# Antibody Fv variants against a Synechococcus TIGR03792 family protein

The target was a TIGR03792 family protein from an unclassified Synechococcus.

Target sequence: MSDQPIAIEHLCFRVPPGGQRAFVLQDEQVWGPALHQQPGFLGKEVWLDAEDPELVHLIIRWASHAAWKAFPSEQAEALDRQMRPFYVRLEQAREYQLWQPDLLGEGQA

Starting Fv, with heavy chain (HC) and light chain (LC) each numbered sequentially: VH: QVQLVQSGAEVKKPGSSVKVSCKASGYTFTEHDISWVRQAPGQGLEWIGGINPAFDQPNYNAKFQGRVTITVDKSTTTAYMELSSLRSEDTAVYFCARERFVVYRSVMDVWGQGTTVTVSS VL: DIQMTQSPSSLSASVGDRVTITCKASQSIGDFLAWYQQKPGKAPKFLIYAADKRASGVPDRFSGSGSGTDFTLTISSLQPEDFATYFCQQSYSSPYTFGQGTKLEIK

This is the structural model for those sequences.
């Protein structure tokens, strides 16, 4: 049984002007199948930035930080190469722990 | 064979400019950003900026904004870094490096040999 | 800007020693940390990415660990070719920044 909380990966990409749809479709085609096969992948949301139309946010949920880190590095690199024509740069990445009351509850015996 | 070959050493006077070239070969030029990093004598490494060649989009360290221009020529697979208004503290070895993205983590996996720029009166 | 601080600035060690170099970030950078080796007069050489993953061709004696703000490079049994300066680098946010370096010298 894992003691680790759900980990959240937040990636903020800058795409070329008008390229948001192309980026999202490519991400679904390239990363979708690989993520769905990866143990501990829980889901992904895509957020379009409300203020900067060139920013696309990926919010990725993992069963644990360890599950996220287990993604094979060589596979990830190959998938990112297929994404490279669709984004200008990664602007920022953040990690979060999902609030889960049962994991942060009192240590009762 | 991935290779970055830089232009030769330069001696410059204060107030002038220098333009360093970085010829890339052995990979698809538009698939990787190019970074520029400098190292003053006996000092650590300092990122100057980089460029996405696919979109001709530079990104600069604010410390150098206004004095640096980073460009590419896709037809010759060459990146350039021009630093203007040179001062003696700009004396350094200037490196270009290919950025490799591994799960969106940028690392500099292949480096040019370095170009020594000496600024003296 | 995210400041990267390495410890120690220099150290002396013998062939066969186990060596540990640390790198601290001024804010959490997740695992967006790389390590480089630089020998005098040469360009840096890429060693470790994502805090703990070895680049292709890097010997098993090099290992990285850490996440968040505290990171470690370990060389489990020093070889003569390992005497160099080591830099950490964050790629979490622009501008990318490097630690000041740790010079590893032969004792």
């Amino acid at each position: 049984m894992s003691d680790q909380p759900i980990a959240i990966e937040h990636l903020c990409f800058r795409v070329p002007p008008g390229g948001q749809r192309a980026f999202v479709l490519q991400d679904e085609q390239v990363w979708g199948p690989a993520l769905h096969q990866q143990p501990g992948f829980l889901g992904k949301e895509v957020w379009l930035d409300a203020e900067d139309p060139e920013l696309v946010h990926l919010i990725i949920r993992w069963a644990s930080h360890a599950a996220w880190k287990a993604f094979p590095s060589e596979q990830a690199e190959a998938l990112d190469r297929q994404m490279r024509p669709f984004y200008v740069r990664l602007e920022q990445a953040r990690e979060y722990q999902l609030w889960q009351p049962d994991l942060l509850g009192e240590g009762q015996a | 064979q991935v290779q970055l070959v830089q232009s030769g050493a330069e001696v410059k006077k204060p107030g002038s400019s220098v333009k360093v070239s970085c010829k890339a070969s052995g990979y698809t030029f538009t698939e990787h950003d190019i970074s520029w990093v400098r190292q003053a004598p006996g000092q650590g490494l300092e990122w100057i900026g980089g460029i996405n060649p696919a979109f001709d989009q530079p990104n600069y360290n604010a410390k150098f904004q206004g004095r640096v221009t980073i460009t590419v020529d896709k037809s010759t697979t060459t990146a350039y870094m021009e630093l203007s208004s040179l001062r003696s503290e700009d004396t350094a070895v200037y490196f270009c490096a290919r950025e490799r993205f591994v799960v969106y983590r940028s690392v500099m996996d292949v480096w040019g040999q370095g170009t020594t720029v000496t600024v003296s009166s | 800007d995210i400041q990267m601080t390495q410890s120690p600035s220099s150290l002396s060690a013998s062939v066969g020693d186990r060596v540990t170099i640390t790198c601290k970030a001024s804010q959490s950078i997740g695992d967006f940390l790389a390590w480089y080796q630089q020998k005098p007069g040469k360009a840096p050489k890429f060693l470790i990415y994502a805090a703990d993953k070895r680049a292709s061709g890097v010997p098993d004696r090099f290992s990285g660990s850490g996440s968040g703000t505290d990171f470690t490079l370990t060389i489990s049994s020093l070889q003569p070719e390992d005497f160099a300066t080591y830099f950490c680098q964050q790629s979490y946010s622009s501008p990318y920044t490097f630690g000041q370096g740790t010079k590893l010298e032969i004792k």

Every structure and outcome here was predicted by computation, and none was checked in the laboratory.

## The light chain's edge of the interface

We begin with LC G30->I, in CDR-L1, which scored about level with its parent, the starting design. The glycine had only grazed target E95, whereas isoleucine lay along the target strand at A93, R94 and E95. The added contact brought no clear gain in this setting, and the parent, meaning the best design so far, stayed as it was.

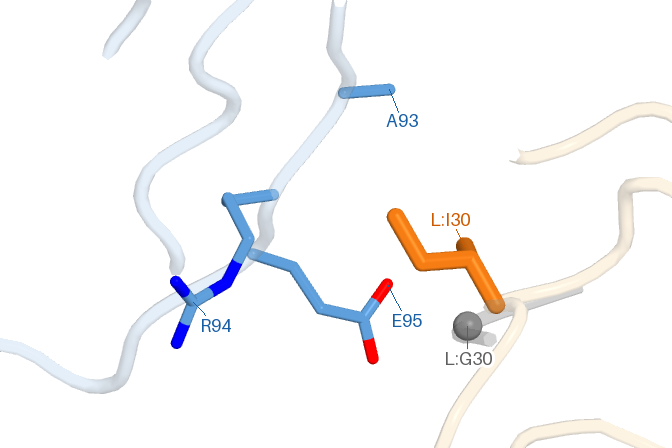
LC G30->I beside target A93, R94 and E95, with the old side chain in gray, the new one in orange and the target's residues in blue. The close-ups each come from a single predicted structure, whose polar contacts are dashed; only those that persist from model to model count as bonds in the text.

The framework mutation LC Y49->I left predicted binding essentially unchanged. The tyrosine had rested against S73 in a target helix. Isoleucine made no lasting contact with the target, while HC V103 picked up S73. The ring therefore seemed dispensable, but replacing it offered no advantage, and it stayed.

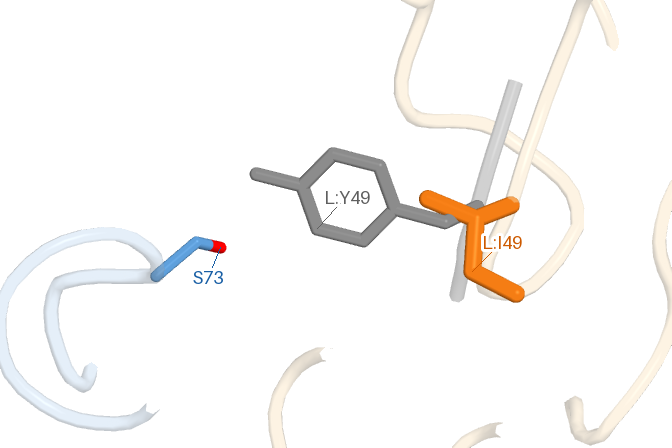
LC Y49->I, shown with target S73.

## The loops around target V88 and A93

In CDR-H2, HC Q57->P gave a poorer predicted binder. Glutamine had leaned on target V88, and proline lost touch with the target. Nearby, HC N52 also lost its hydrogen bond to the V88 backbone. Proline restricts the backbone and has no amide hydrogen, so it may have disturbed the loop as well as removing a contact. The glutamine was kept.

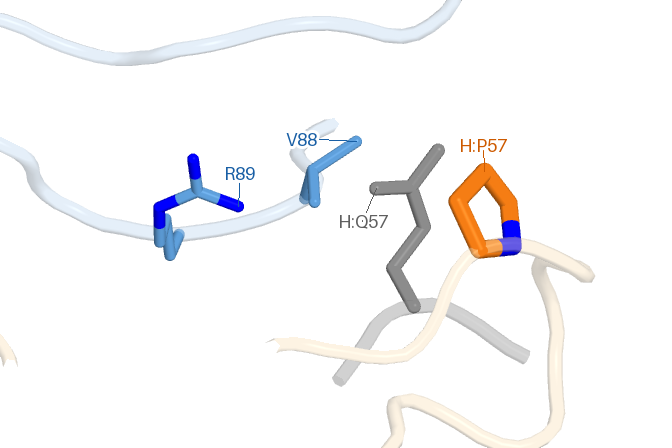
HC Q57->P, shown with target V88 and R89.

The double mutant HC D33->I + LC F32->I scored below the parent. In CDR-H1, the aspartate had formed a salt bridge with target R84, and its uncharged replacement merely brushed target V88. In CDR-L1, the phenylalanine had sat against target A93, which isoleucine hardly reached. CDR-H3 felt the change too: HC F101 gained target L90, but HC V103 lost target A76, and HC Y104 lost target F13 and L90. Either mutation could have been responsible, and neither was carried forward.

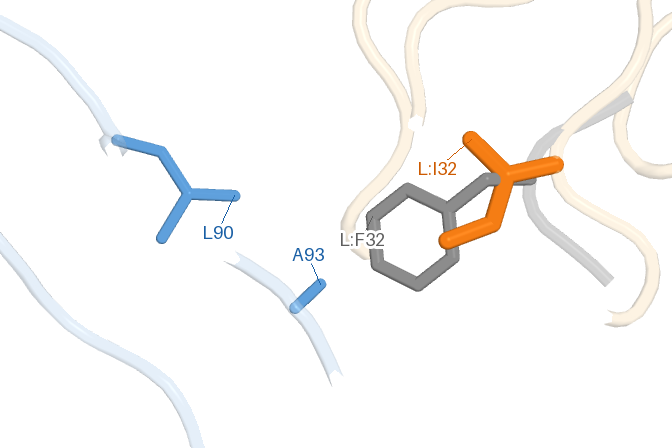
LC F32->I, shown with target L90 and A93.

HC F55->I was computed to be about neutral. The CDR-H2 phenylalanine had covered a largely nonpolar target patch made of P16, P85, Y87 and V88, of which isoleucine retained P85 and V88. Its neighbors adjusted: HC A54 met target P85, and HC N52 settled against target R84, moving its hydrogen bond from the backbone of V88 to that of R84. A smaller hydrophobic side chain apparently sufficed, though the parent kept its phenylalanine.

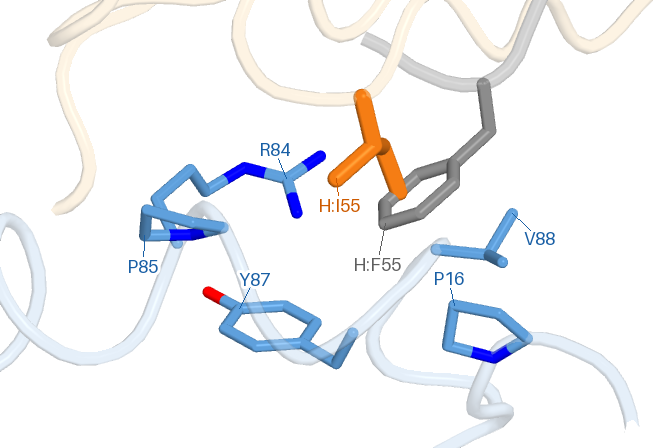
HC F55->I among target P16, R84, P85, Y87 and V88.

## The charged residues of CDR-H3

With HC R100->K + HC R105->V, the modelled interface neither improved nor deteriorated. HC R100 had lain against target E77 and formed a salt bridge with it, while HC R105 had put a positive charge near target K69. Neither replacement engaged the target steadily. The loss of an attraction may have offset the relief of a repulsion, or both may have mattered little. Both arginines stayed.

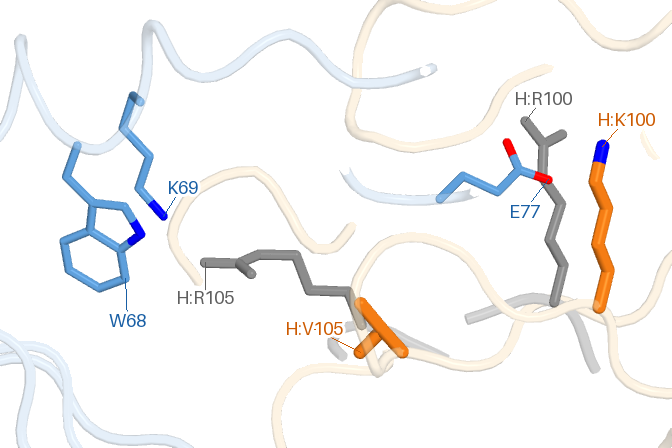
HC R100->K + HC R105->V, shown with target W68, K69 and E77.

## CDR-L3 and the target strand

LC Y92->N was predicted to stabilize the complex, and this mutant became the parent. Tyrosine had rested on target A93 and R94. Asparagine stayed against A93 and hydrogen-bonded to its backbone, and the main chains of the two residues also formed a hydrogen bond. An exposed strand edge offers unpaired backbone groups, so a short polar side chain plausibly suited it better than a bulky ring.

The heavy chain's contacts shifted as well. HC N52 closed in on target V88, and HC V103 gained contact with target E77 and a backbone hydrogen bond to target D80. The salt bridge from HC R100 to target E77 was lost.

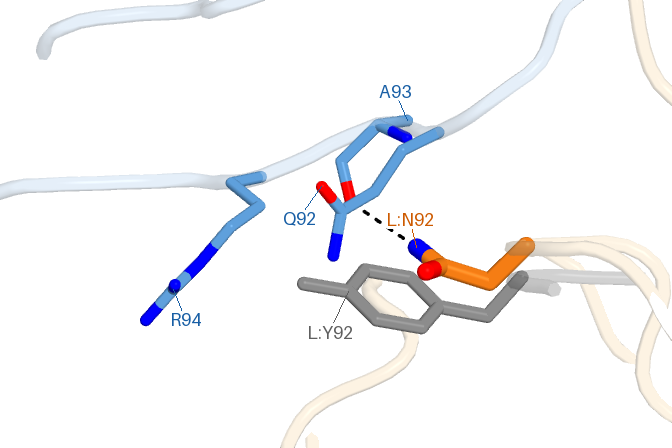
LC Y92->N beside target Q92, A93 and R94.

## The heavy chain around target R84 to R89

On this new parent, HC F55->E gave a far poorer predicted binder. Here the phenylalanine had touched target P16 and V88. Glutamate reached P16 and P85 but left V88, and HC N52 lost both its contact with that valine and its hydrogen bond to the valine's backbone. The salt bridge between HC R100 and target E77 returned without rescuing the mutant. Since isoleucine had been tolerated, the likely problem was a charged group where the target offered nonpolar surface. The mutation was dropped.

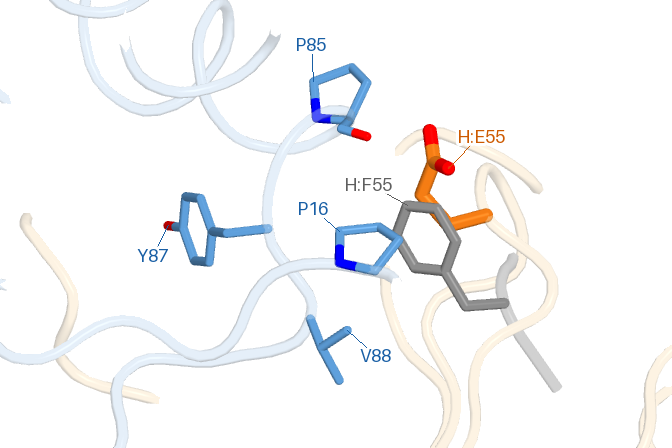
HC F55->E among target P16, P85, Y87 and V88.

Further along CDR-H2, HC N59->Q scored much the same as the parent. Both amides lay against target R89, so an extra methylene changed neither the partner nor the chemistry. Asparagine remained.

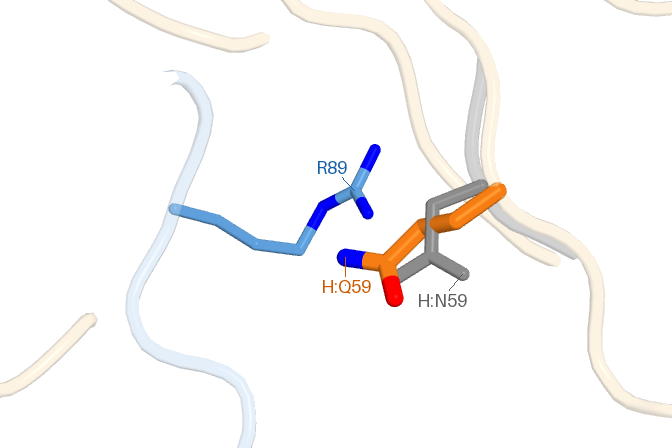
HC N59->Q beside target R89.

The modelled interface improved with HC D33->P + HC F101->T, and both mutations were carried forward. Proline gave up the aspartate's salt bridge to target R84 and only skimmed that residue. In CDR-H3, phenylalanine had contacted target R84 and Y87, and the smaller threonine held on to R84 alone. Meanwhile HC F55 gained target Y87, and HC N52 eased away from its close fit against target V88.

These contacts did not readily explain the gain. Proline may have steadied CDR-H1, or threonine may have let the loops fit more comfortably around the target arginine. Neither mutation was tried alone, so the credit belonged to the pair.

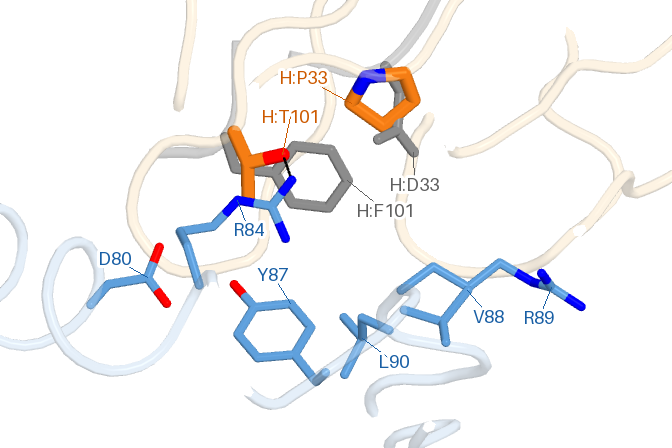
HC D33->P + HC F101->T, shown with target D80, R84, Y87, V88, R89 and L90.

## CDR-L1 near target E95

LC G30->I was then made on the updated parent, where it was computed to be favorable and was kept. Glycine had again made only glancing contact with target E95. Isoleucine covered target A93, R94 and E95 as before, and now also reached W68 in a target helix. In addition, LC S28 gained a hydrogen bond to target E95, and HC Y104 nestled against target W31.

Why had the same mutation been neutral earlier? The intervening mutations may have positioned the Fv so that isoleucine could meet the tryptophan ring, a natural partner for a branched hydrophobic side chain. Whatever the cause, its value depended on the rest of the design.

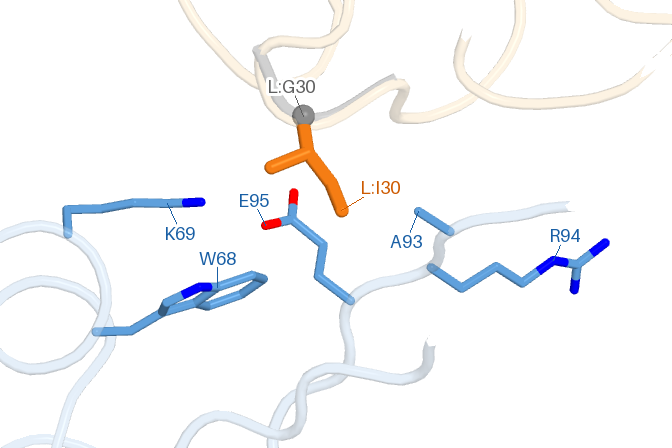
LC G30->I among target W68, K69, A93, R94 and E95.

## The CDR-H2 and CDR-H3 surface

HC N59->H made no appreciable difference to predicted binding. Histidine preserved the asparagine's contact with target R89 and added a hydrogen bond to it. Such a bond may do little more than replace one with water, and the mutation was not adopted.

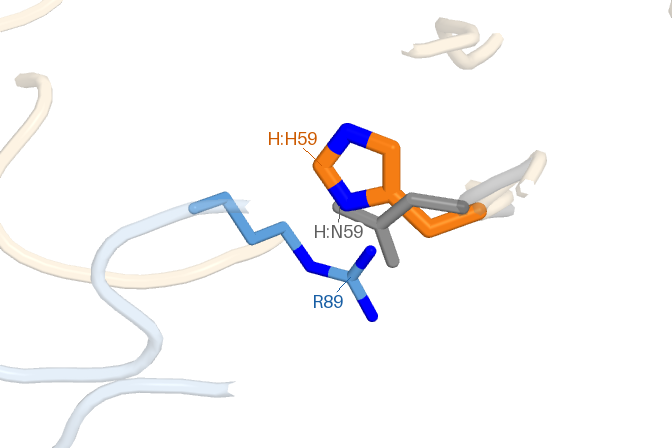
HC N59->H beside target R89.

In CDR-H3, HC V102->N was predicted to destabilize the complex. Valine had pressed against E77 in a target helix, whereas asparagine found no stable partner on the target. A glutamate has nonpolar carbons beneath its charged tip, and valine probably fitted against them better than a polar amide of similar size could. The valine stayed.

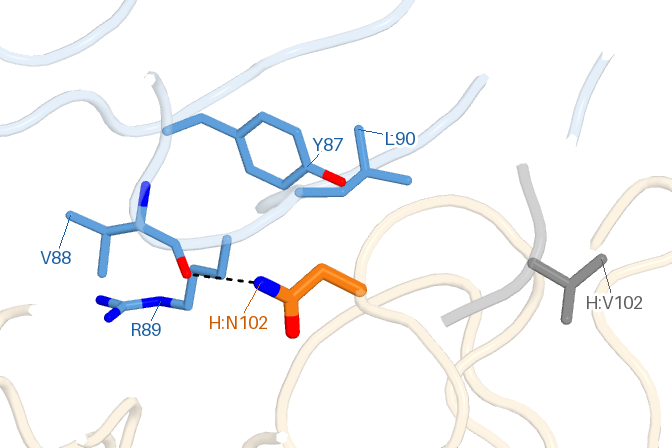
HC V102->N, with the old binder laid onto the new pose and target Y87, V88, R89 and L90 drawn.

HC F55->S scored far below the parent. Phenylalanine had spanned target P16, Y87 and V88, and serine retained only P16. HC N52 traded its hydrogen bond to the backbone of target V88 for bonds to the backbones of R84 and Y87. HC T101 lost both its contact and its backbone hydrogen bond with target R84, although HC P33 moved against that arginine.

Serine is uncharged, so charge alone could not account for the results at this position. Taken together, isoleucine, glutamate and serine suggested a need for enough hydrophobic bulk to cover target V88. Phenylalanine was retained.

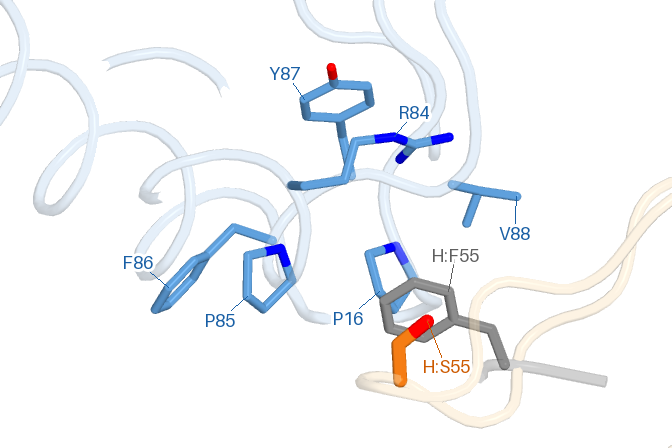
HC F55->S among target P16, R84, P85, F86, Y87 and V88.

HC N59->D was neither a better nor a poorer predicted binder. Aspartate lay against target R89, as asparagine had, and also formed a salt bridge with it. The cost of stripping water from the charges may have cancelled their attraction. As with glutamine and histidine, the position seemed indifferent to which polar residue met the arginine, and the parent was unchanged.

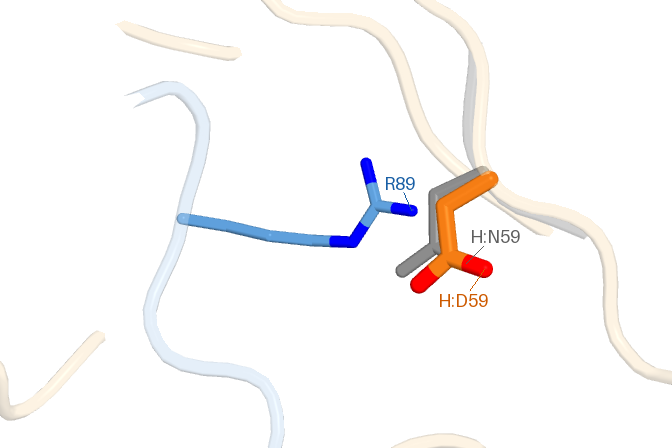
HC N59->D beside target R89.

Removing a hydroxyl with HC Y104->F left the mutant on a par with the parent. Both rings sat among target L11, F13, W31, D80 and L90, and both residues hydrogen-bonded to D80 through their own backbone. This mostly hydrophobic site appeared to have little use for the hydroxyl. Tyrosine remained in place.

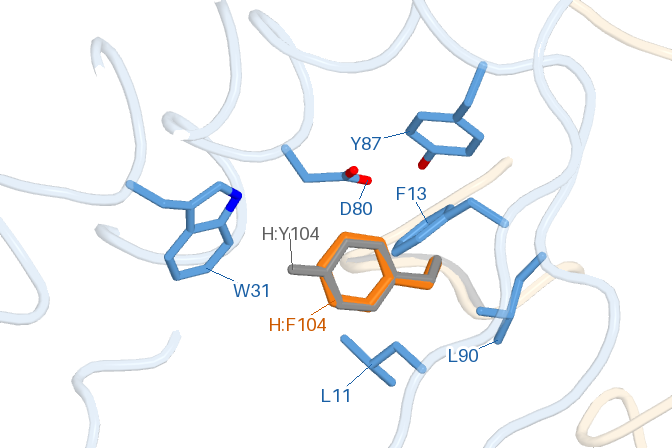
HC Y104->F among target L11, F13, W31, D80, Y87 and L90.

The modelled interface held about steady with HC N52->F. The asparagine's hydrogen bond to the backbone of target V88 gave way to a ring lying against target R84 and V88. HC F55 lost target Y87, and HC T101 now bonded to target R84 through its side chain instead of its backbone. New nonpolar contact may have made up for the lost hydrogen bond, but with no net gain the asparagine stayed.

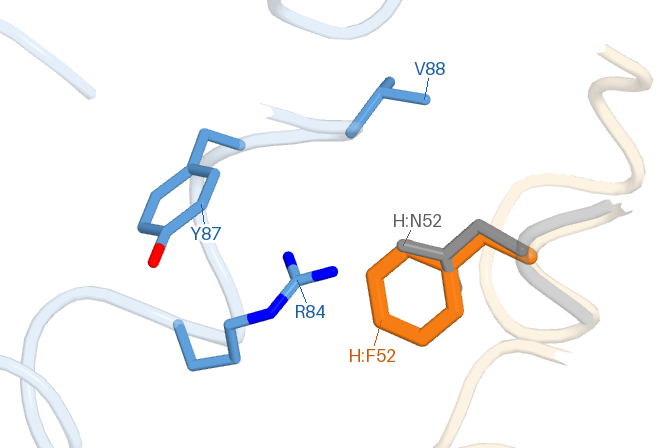
HC N52->F beside target R84, Y87 and V88.

## The interface as a whole

The best design of the series carried HC D33->P + HC F101->T + LC G30->I + LC Y92->N. It was a far better predicted binder than the starting Fv, and its interface was modelled with confidence.

Final sequence: VH: QVQLVQSGAEVKKPGSSVKVSCKASGYTFTEHPISWVRQAPGQGLEWIGGINPAFDQPNYNAKFQGRVTITVDKSTTTAYMELSSLRSEDTAVYFCARERTVVYRSVMDVWGQGTTVTVSS VL: DIQMTQSPSSLSASVGDRVTITCKASQSIIDFLAWYQQKPGKAPKFLIYAADKRASGVPDRFSGSGSGTDFTLTISSLQPEDFATYFCQQSNSSPYTFGQGTKLEIK

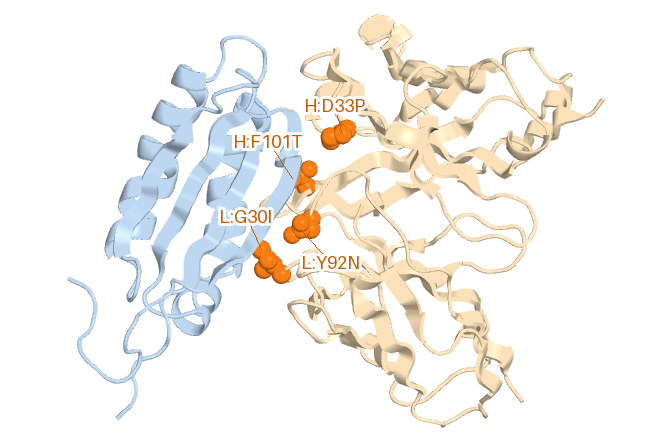
The whole final complex, with the target in pale blue, the binder in pale orange and the side chains that differ from the start as orange spheres.

So what did this target want from a binder? Along its strand from E91 to E95, the predictions favored backbone pairing with hydrophobic cover beside it. Asparagine at LC 92 bonded to the backbone of target A93, while LC S93 touched target Q92 and LC S94 paired with the main chain of target E91. LC F32 lay against target L90 and A93, and isoleucine at LC 30 was favored in the setting where it also reached target W68.

On the heavy chain, the predictions favored a sizeable hydrophobic residue at HC 55 over target V88, and valine at HC 102 against target E77. Either tyrosine or phenylalanine at HC 104 filled the site lined by target L11, F13, W31 and L90. Proline at HC 33 and threonine at HC 101 were favored as a pair near target R84.

The changes to avoid, by these predictions, were above all glutamate or serine at HC 55, and also proline at HC 57, asparagine at HC 102, and isoleucines at HC 33 and LC 32 together. An extra hydrogen bond or salt bridge from HC 59 to target R89 earned nothing clear. Overall, the predictions favored well-fitted nonpolar side chains and hydrogen bonds to the target's backbone over added charge pairs.